Mutating a minibinder against a bacterial periplasmic heavy metal sensor

The binder covers a mostly helical surface of the sensor, where leucines, methionines and a phenylalanine lie among charged and polar side chains. The 88-residue binder meets this surface mainly with its third helix.

Target sequence: MGEELKKDRAESKRHMDNLKAELAKDSPDRVRIHEAINKMEAINTLIHLRRIDSLLDLRQLLTPKQREKFKRLGEKREHAMKKEGKKPRR

Starting design: SRAERLRRRIRSPAGLRRLRREYDELKRENEELKRELAAVQAALERILDEGGSPEAEFVARYMIKNLKIDPSEVQPLIDARQILLEDA

Backbone model:
Amino acid sequence: MGEELKKDRAESKRHMDNLKAELAKDSPDRVRIHEAINKMEAINTLIHLRRIDSLLDLRQLLTPKQREKFKRLGEKREHAMKKEGKKPRR
Amino acid sequence: SRAERLRRRIRSPAGLRRLRREYDELKRENEELKRELAAVQAALERILDEGGSPEAEFVARYMIKNLKIDPSEVQPLIDARQILLEDA
Repeated sequence: MGEELKKDRAESKRHMDNLKAELAKDSPDRVRIHEAINKMEAINTLIHLRRIDSLLDLRQLLTPKQREKFKRLGEKREHAMKKEGKKPRR
Repeated sequence: SRAERLRRRIRSPAGLRRLRREYDELKRENEELKRELAAVQAALERILDEGGSPEAEFVARYMIKNLKIDPSEVQPLIDARQILLEDA
């Protein structure tokens, strides 16, 4: 689980670095830019789906009391992030 | 019930050891993700302060947008495991 997600994260970062490199050129190639963005977004989608599926599996193992505790932890963190002006973007 | 059987398997000694190992790994991963995000945020601040290229600014902002999601998605995986371990 952790090793596969780590590899996907590294590949996503590689494509973002390729995007950065292409945009720094005097004459950036649009095809390479589209390719970097498309490849990165495809990998990111896979990562997000794997994370949410893992979360849904774990959530099924929580009792109702544990789910409430889980919800409270998430709400605390969301309020802390909002206070620092670092609210997550969609 | 199927859920009760799965819970008993997770609470076995081997199940708890695996759960603790996964918890530790996810905490380490999450700290790495937070460091990566902070590094890019710092890079953007330098670009804005020093008048970097518009292209560098675009890439930095795009990276920040995408990297912010990762720690927020990993943290619930940590929290769920923490709750299972504490109530074991």

All structures and binding outcomes here are computed, not measured. Each round mutates the working design, the best so far, and is compared with it. Mutations are always in the binder, and the residues they touch belong to the target.

1. What does E55D + V74R do? In the third helix, Glu55 rests against Leu23 and Val74 against Arg51. Result: The variant is predicted to bind far worse. Asp55 hardly reaches Leu23, Arg74 turns to Leu5, and binder Glu29 loses its salt bridge to target Arg51. A new positive charge near that arginine may be unwelcome.

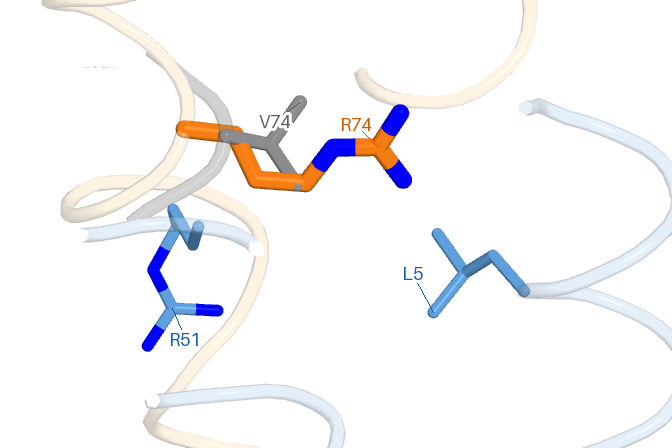
V74R with target Leu5 and Arg51; close-ups show the old side chain gray, the new one orange and target residues blue. These views use one predicted model apiece and draw its polar contacts as dashes; the description keeps to bonds found in a majority of the models.

2. How does Y62H + A80V fare? Tyr62 lies against Met16, Leu19 and Met40 and hydrogen-bonds to Glu41, while Ala80 meets Leu58 and Phe70. Result: Predicted binding is much worse. The binder shifts, with His62 touching only Ile37 and Val80 adding Leu55 and Leu62. Histidine probably cannot replace tyrosine's reach and nonpolar surface, though valine may also crowd its site.

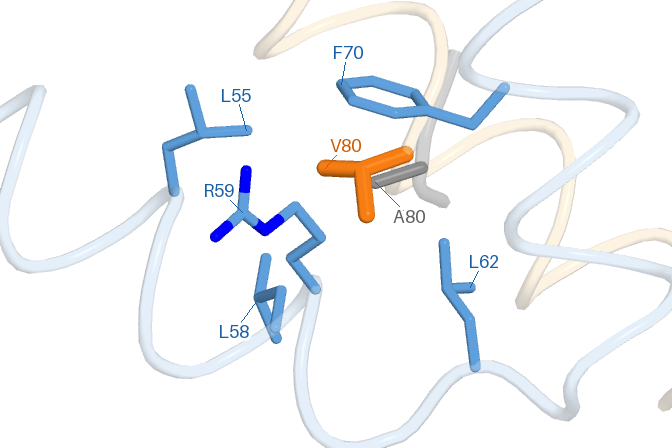
A80V with target Leu55, Leu58, Leu62 and Phe70.

3. What follows from V59R + E73D? Val59 touches Lys20. Glu73 lies against His48 and Arg51, hydrogen-bonding to the first and salt-bridging to the second. Result: The design is expected to bind far worse. Arg59 finds no stable partner and Asp73 only grazes the target. Aspartate may be too short, and arginine may be repelled by Lys20.

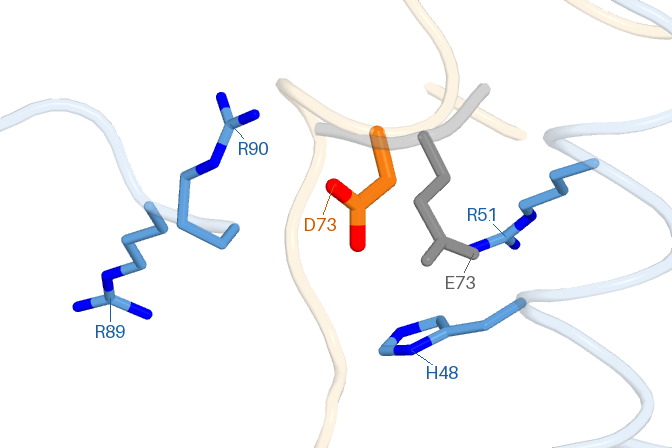
E73D with target His48, Arg51 and Arg89.

4. What about E36N + E55P? Glu36, in the second helix, forms a salt bridge with Arg9, and Glu55 contacts Leu23. Result: This pair is predicted to bind much worse. Neutral Asn36 scarcely meets Arg9, and Pro55 loses Leu23. Proline may disturb the helix, which would fit binder Tyr62 leaving target Leu19 and Met40.

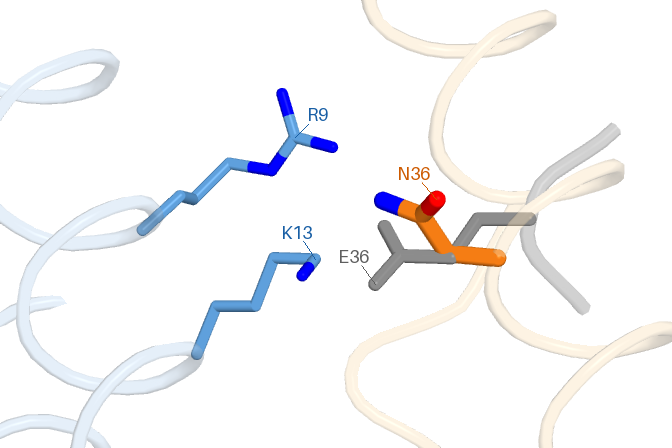
E36N with target Arg9 and Lys13.

5. What happens with N66L + E73D? Asn66 hydrogen-bonds to Asn44, and Glu73 spans His48 and Arg51. Result: Modelled binding is far worse. Leu66 meets Met40 and Glu41 and bonds to Asn44 through its backbone, while binder Tyr62 loses target Leu19 and Met40. Asp73 keeps the salt bridge but misses His48, again suggesting that length matters.

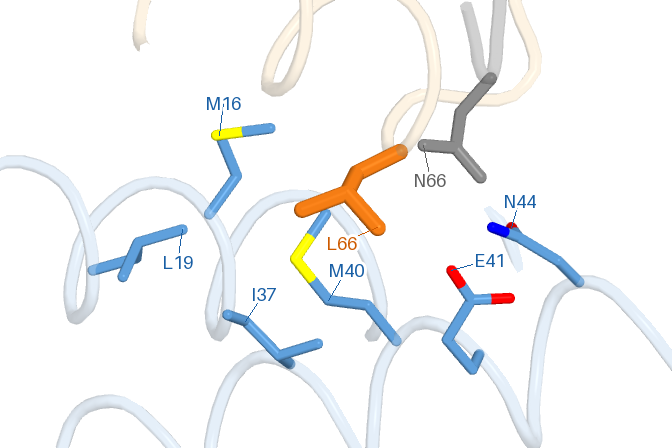
N66L with target Met40, Glu41 and Asn44.

6. How does V59D + V74Y compare? These valines touch Lys20 and Arg51, respectively. Result: The prediction is for much worse binding. Asp59 makes no lasting contact, so neither charge tried here holds Lys20. Tyr74 reaches Leu5 and Arg51, but that arginine loses its salt bridges to binder Glu29 and Asp70, perhaps because the ring crowds it.

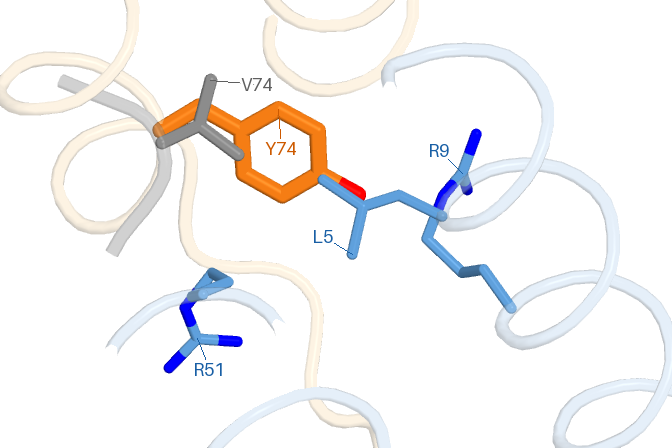
V74Y with target Leu5, Arg9 and Arg51.

7. What is the effect of E73L + L77Q? Glu73 engages His48 and Arg51, and Leu77 sits against Arg51, Ser54 and Leu55. Result: The variant is predicted to bind worse. Leu73 retains only nonpolar contact with His48. Gln77 touches Leu55 and hydrogen-bonds to Ser54 and the Arg51 backbone, which apparently does not make up for the lost charge pairing and nonpolar surface.

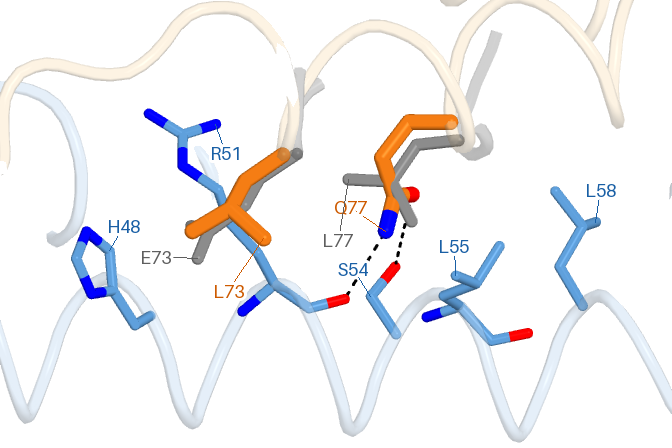
L77Q and E73L with target His48, Arg51, Ser54 and Leu55.

8. What does I10L + A80L bring? Ile10, in the first helix, touches Leu61, and Ala80 faces Leu58 and Phe70. Result: Binding is computed to be worse. Leu10 only brushes Leu61. Leu80 adds Leu55, Arg59 and Leu62, but binder Pro76 loses target Leu55. Extra bulk at 80 may displace neighbouring contacts.

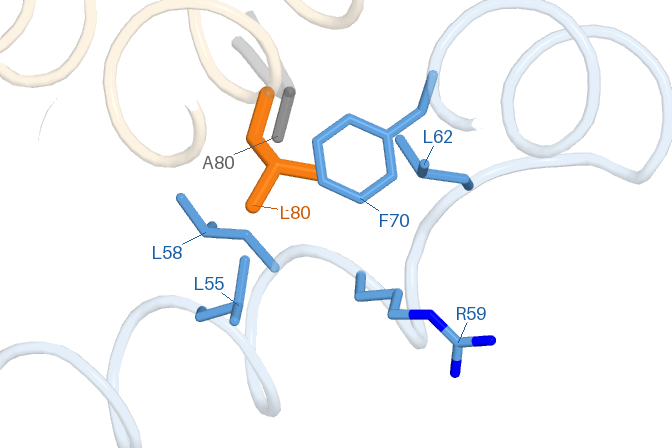
A80L with target Leu55, Leu58, Arg59, Leu62 and Phe70.

9. How does Q75Y + I83S turn out? Gln75 lies against Arg77, and Ile83 sits among Gln66, Lys69, Phe70 and Leu73. Result: The design is predicted to bind far worse. It has no reliable modelled position on the target, so new contacts are unknown. Small, polar serine plausibly gives up a hydrophobic anchor, although the tyrosine could contribute.

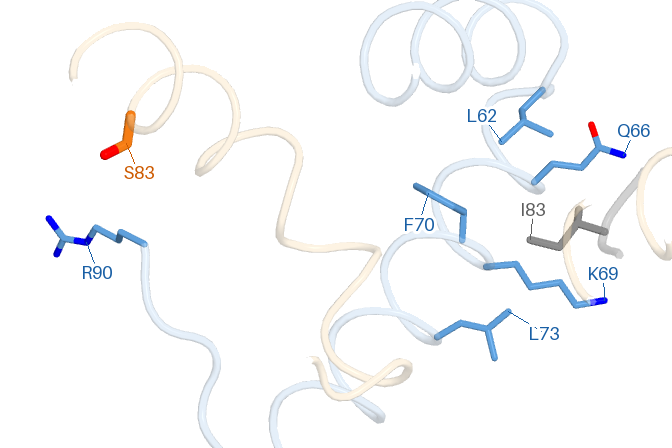
I83S laid onto the working design's pose, with target Gln66, Lys69, Phe70 and Leu73.

10. What comes of Q41E + D70N? Gln41, in the second helix, has no regular target partner, while Asp70 salt-bridges to Arg51. Result: This variant is predicted to bind better and becomes the working design. Binder Glu41 also stays off the target, Asn70 hydrogen-bonds to Arg51, and binder Asp87 gains packing against target Gln66. With two binder glutamates already serving Arg51, a neutral partner may suffice, but neither mutation can be credited alone.

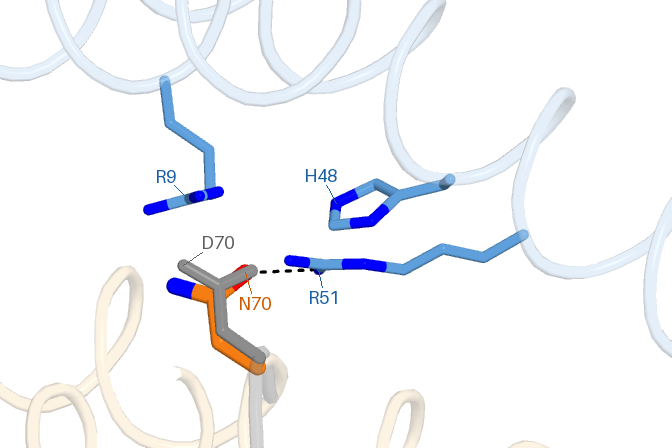
D70N with target Arg9, His48 and Arg51.

11. What does R18E + L77F change? Arg18, in the second helix, makes no consistent contact, and Leu77 meets Arg51, Ser54 and Leu55. Result: Expected binding is far worse. Glu18 stays clear of the target, and Phe77 adds Met1. Target Arg51 loses its bonds to binder Glu29 and Asn70, suggesting that the ring disturbs it.

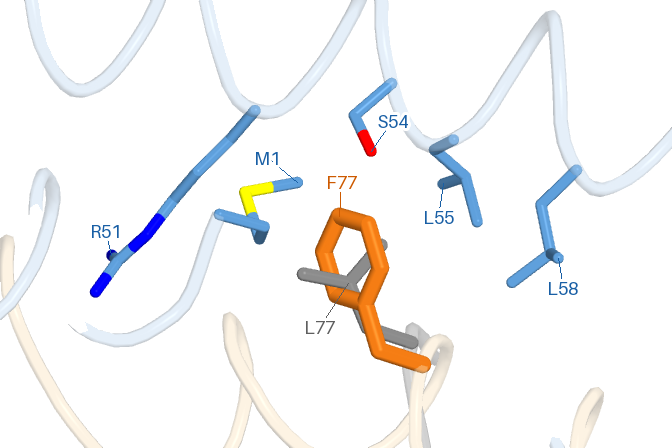
L77F with target Met1, Arg51, Ser54 and Leu55.

12. And L48I + D79H? Leu48, in the second helix, has no persistent contact. Asp79 touches Phe70 and Leu73 and salt-bridges to Arg77. Result: The pair is predicted to bind much worse. Ile48 remains off the interface, and His79 keeps the packing without the salt bridge. The binder shifts and its Tyr62 loses target Ile37, Met40 and Glu41, so the missing charge may have helped hold the helix in place.

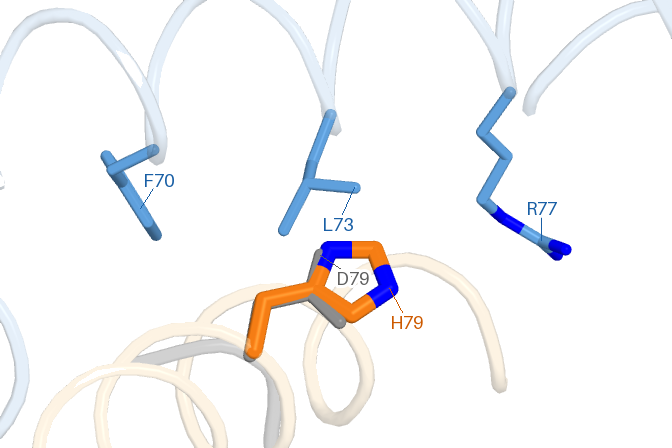
D79H with target Phe70, Leu73 and Arg77.

13. Where does E29Y + Q75G lead? Glu29, in the second helix, now salt-bridges to both Arg9 and Arg51, and Gln75 contacts Arg77. Result: It leads to far worse predicted binding. Tyr29 lies against Leu5 and Lys6 instead, and Gly75 nearly loses Arg77. The missing salt bridges and glycine's poor helix-forming tendency are both plausible causes.

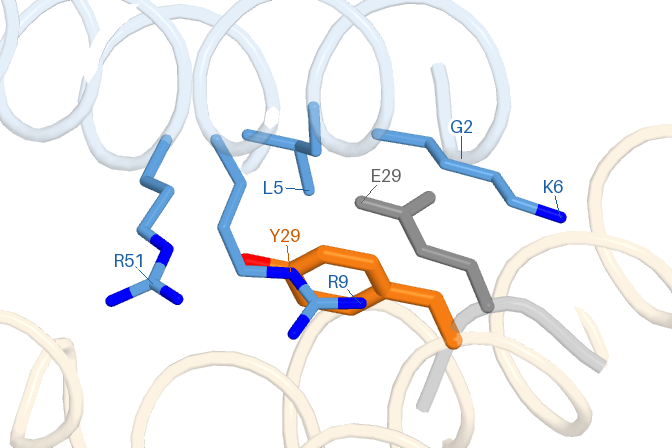
E29Y with target Leu5, Lys6, Arg9 and Arg51.

14. How does M63I + N70Q perform? Met63 touches Met16, and Asn70 hydrogen-bonds to Arg51. Result: The design is modelled as binding much worse. Ile63 adds Leu19, but Gln70 leaves Arg51 for Arg89, and binder Glu73 no longer lies against target His48 and Arg51. The longer amide may fit this cluster poorly.

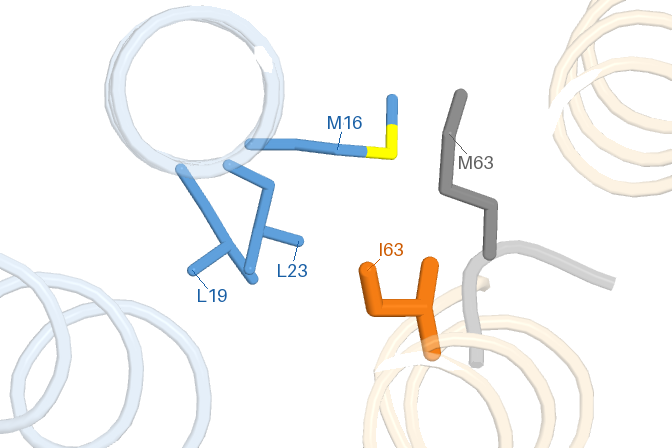
M63I with target Met16, Leu19 and Leu23.

15. What results from E29H + E86D? Glu29 pairs with Arg9 and Arg51, and Glu86, late in the third helix, pairs with Lys69. Result: Predicted binding is worse. His29 and Asp86 only skim those partners, probably because histidine lacks the negative charge and aspartate the reach.

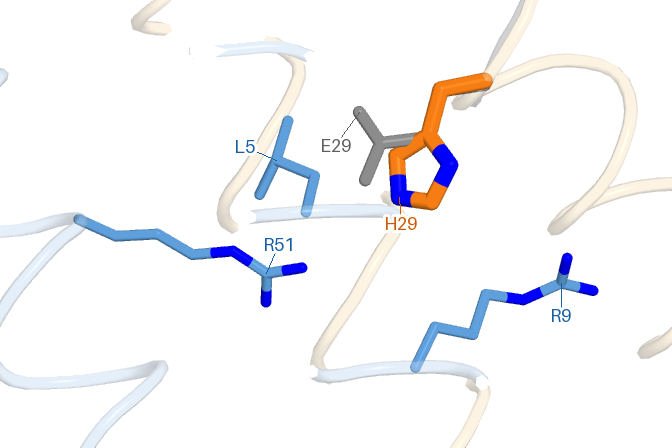
E29H with target Leu5, Arg9 and Arg51.

16. What happens with I10A + P71I? Ile10 touches Leu61, while Pro71, in the third helix, has no settled contact. Result: The variant is predicted to bind better and is carried forward. Ala10 still meets Leu61, and Ile71 stays off the target. Binder Leu84 replaces binder Leu6 against Leu61, binder Glu55 regains target Leu23, and binder Asn66 loses its bond to target Asn44. Alanine may make room, or removing proline may steady the helix; the contacts do not decide it.

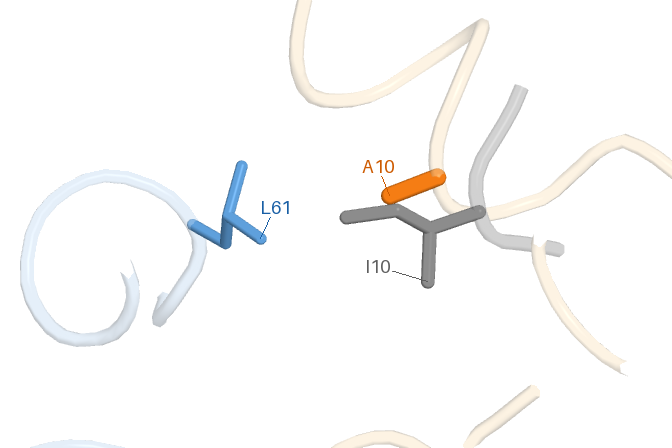
I10A with target Leu61.

17. What does D49E + L77F do? Asp49, in the second helix, now salt-bridges to Arg90, and Leu77 contacts Arg51, Ser54 and Leu55. Result: This design is expected to bind worse. Glu49 loses Arg90, and Phe77 adds Leu58. As in round 11, binder Glu29 loses its salt bridge to target Arg51, again suggesting that the ring is too bulky.

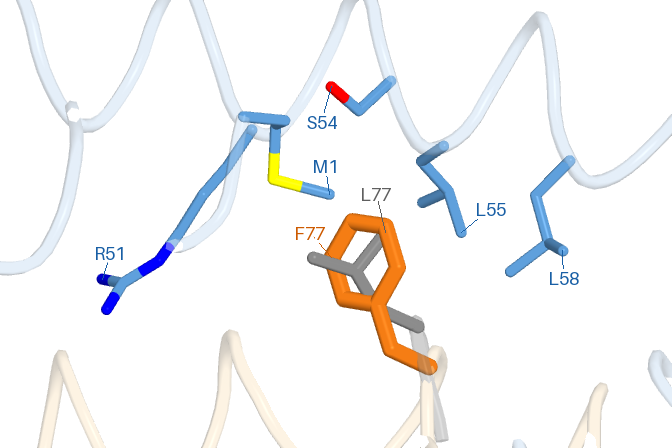
L77F with target Arg51, Ser54, Leu55 and Leu58.

The best design comes from round 16 and carries I10A + Q41E + D70N + P71I. It is predicted to bind far better than the start, with a confidently modelled interface.

Final design: SRAERLRRRARSPAGLRRLRREYDELKRENEELKRELAAVEAALERILDEGGSPEAEFVARYMIKNLKINISEVQPLIDARQILLEDA

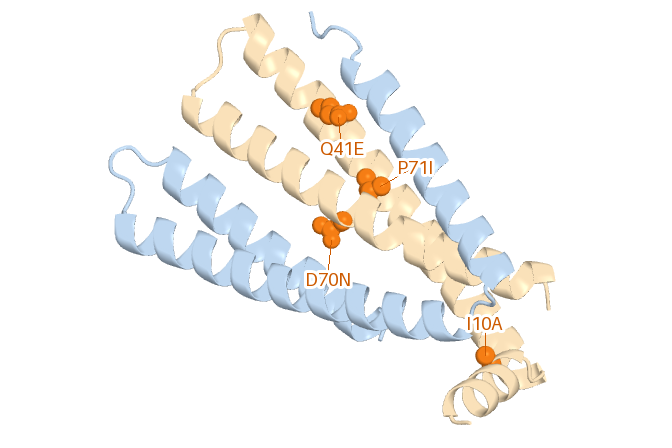
The final complex, with the target pale blue, the binder pale orange and side chains that differ from the start as orange spheres.

What does this target want? Mutations come in pairs, so each preference is an inference. Around target Arg51, the predictions favor glutamates at binder positions 29 and 73, which also reach target Arg9 and His48, respectively, and a short polar side chain at 70, with asparagine in the best design. They also favor keeping binder Asp79 opposite target Arg77.

On the hydrophobic patch around target Leu55, Leu58 and Phe70, the predictions favor aliphatic side chains of the existing sizes: binder Leu77, Ala80 and Ile83. Alanine is enough at binder position 10, beside target Leu61. Farther along, they favor binder Tyr62 across target Met16, Leu19 and Met40, with its hydrogen bond to target Glu41, and uncharged binder Val59 against target Lys20.

In the binder, the predictions argue against enlarging 74, 77 or 80, shortening or neutralizing the interface glutamates, and placing proline at 55 or glycine at 75. Added contacts bring no predicted gain in designs that also loosen the hold on target Arg51 or pull binder Tyr62 from its partners.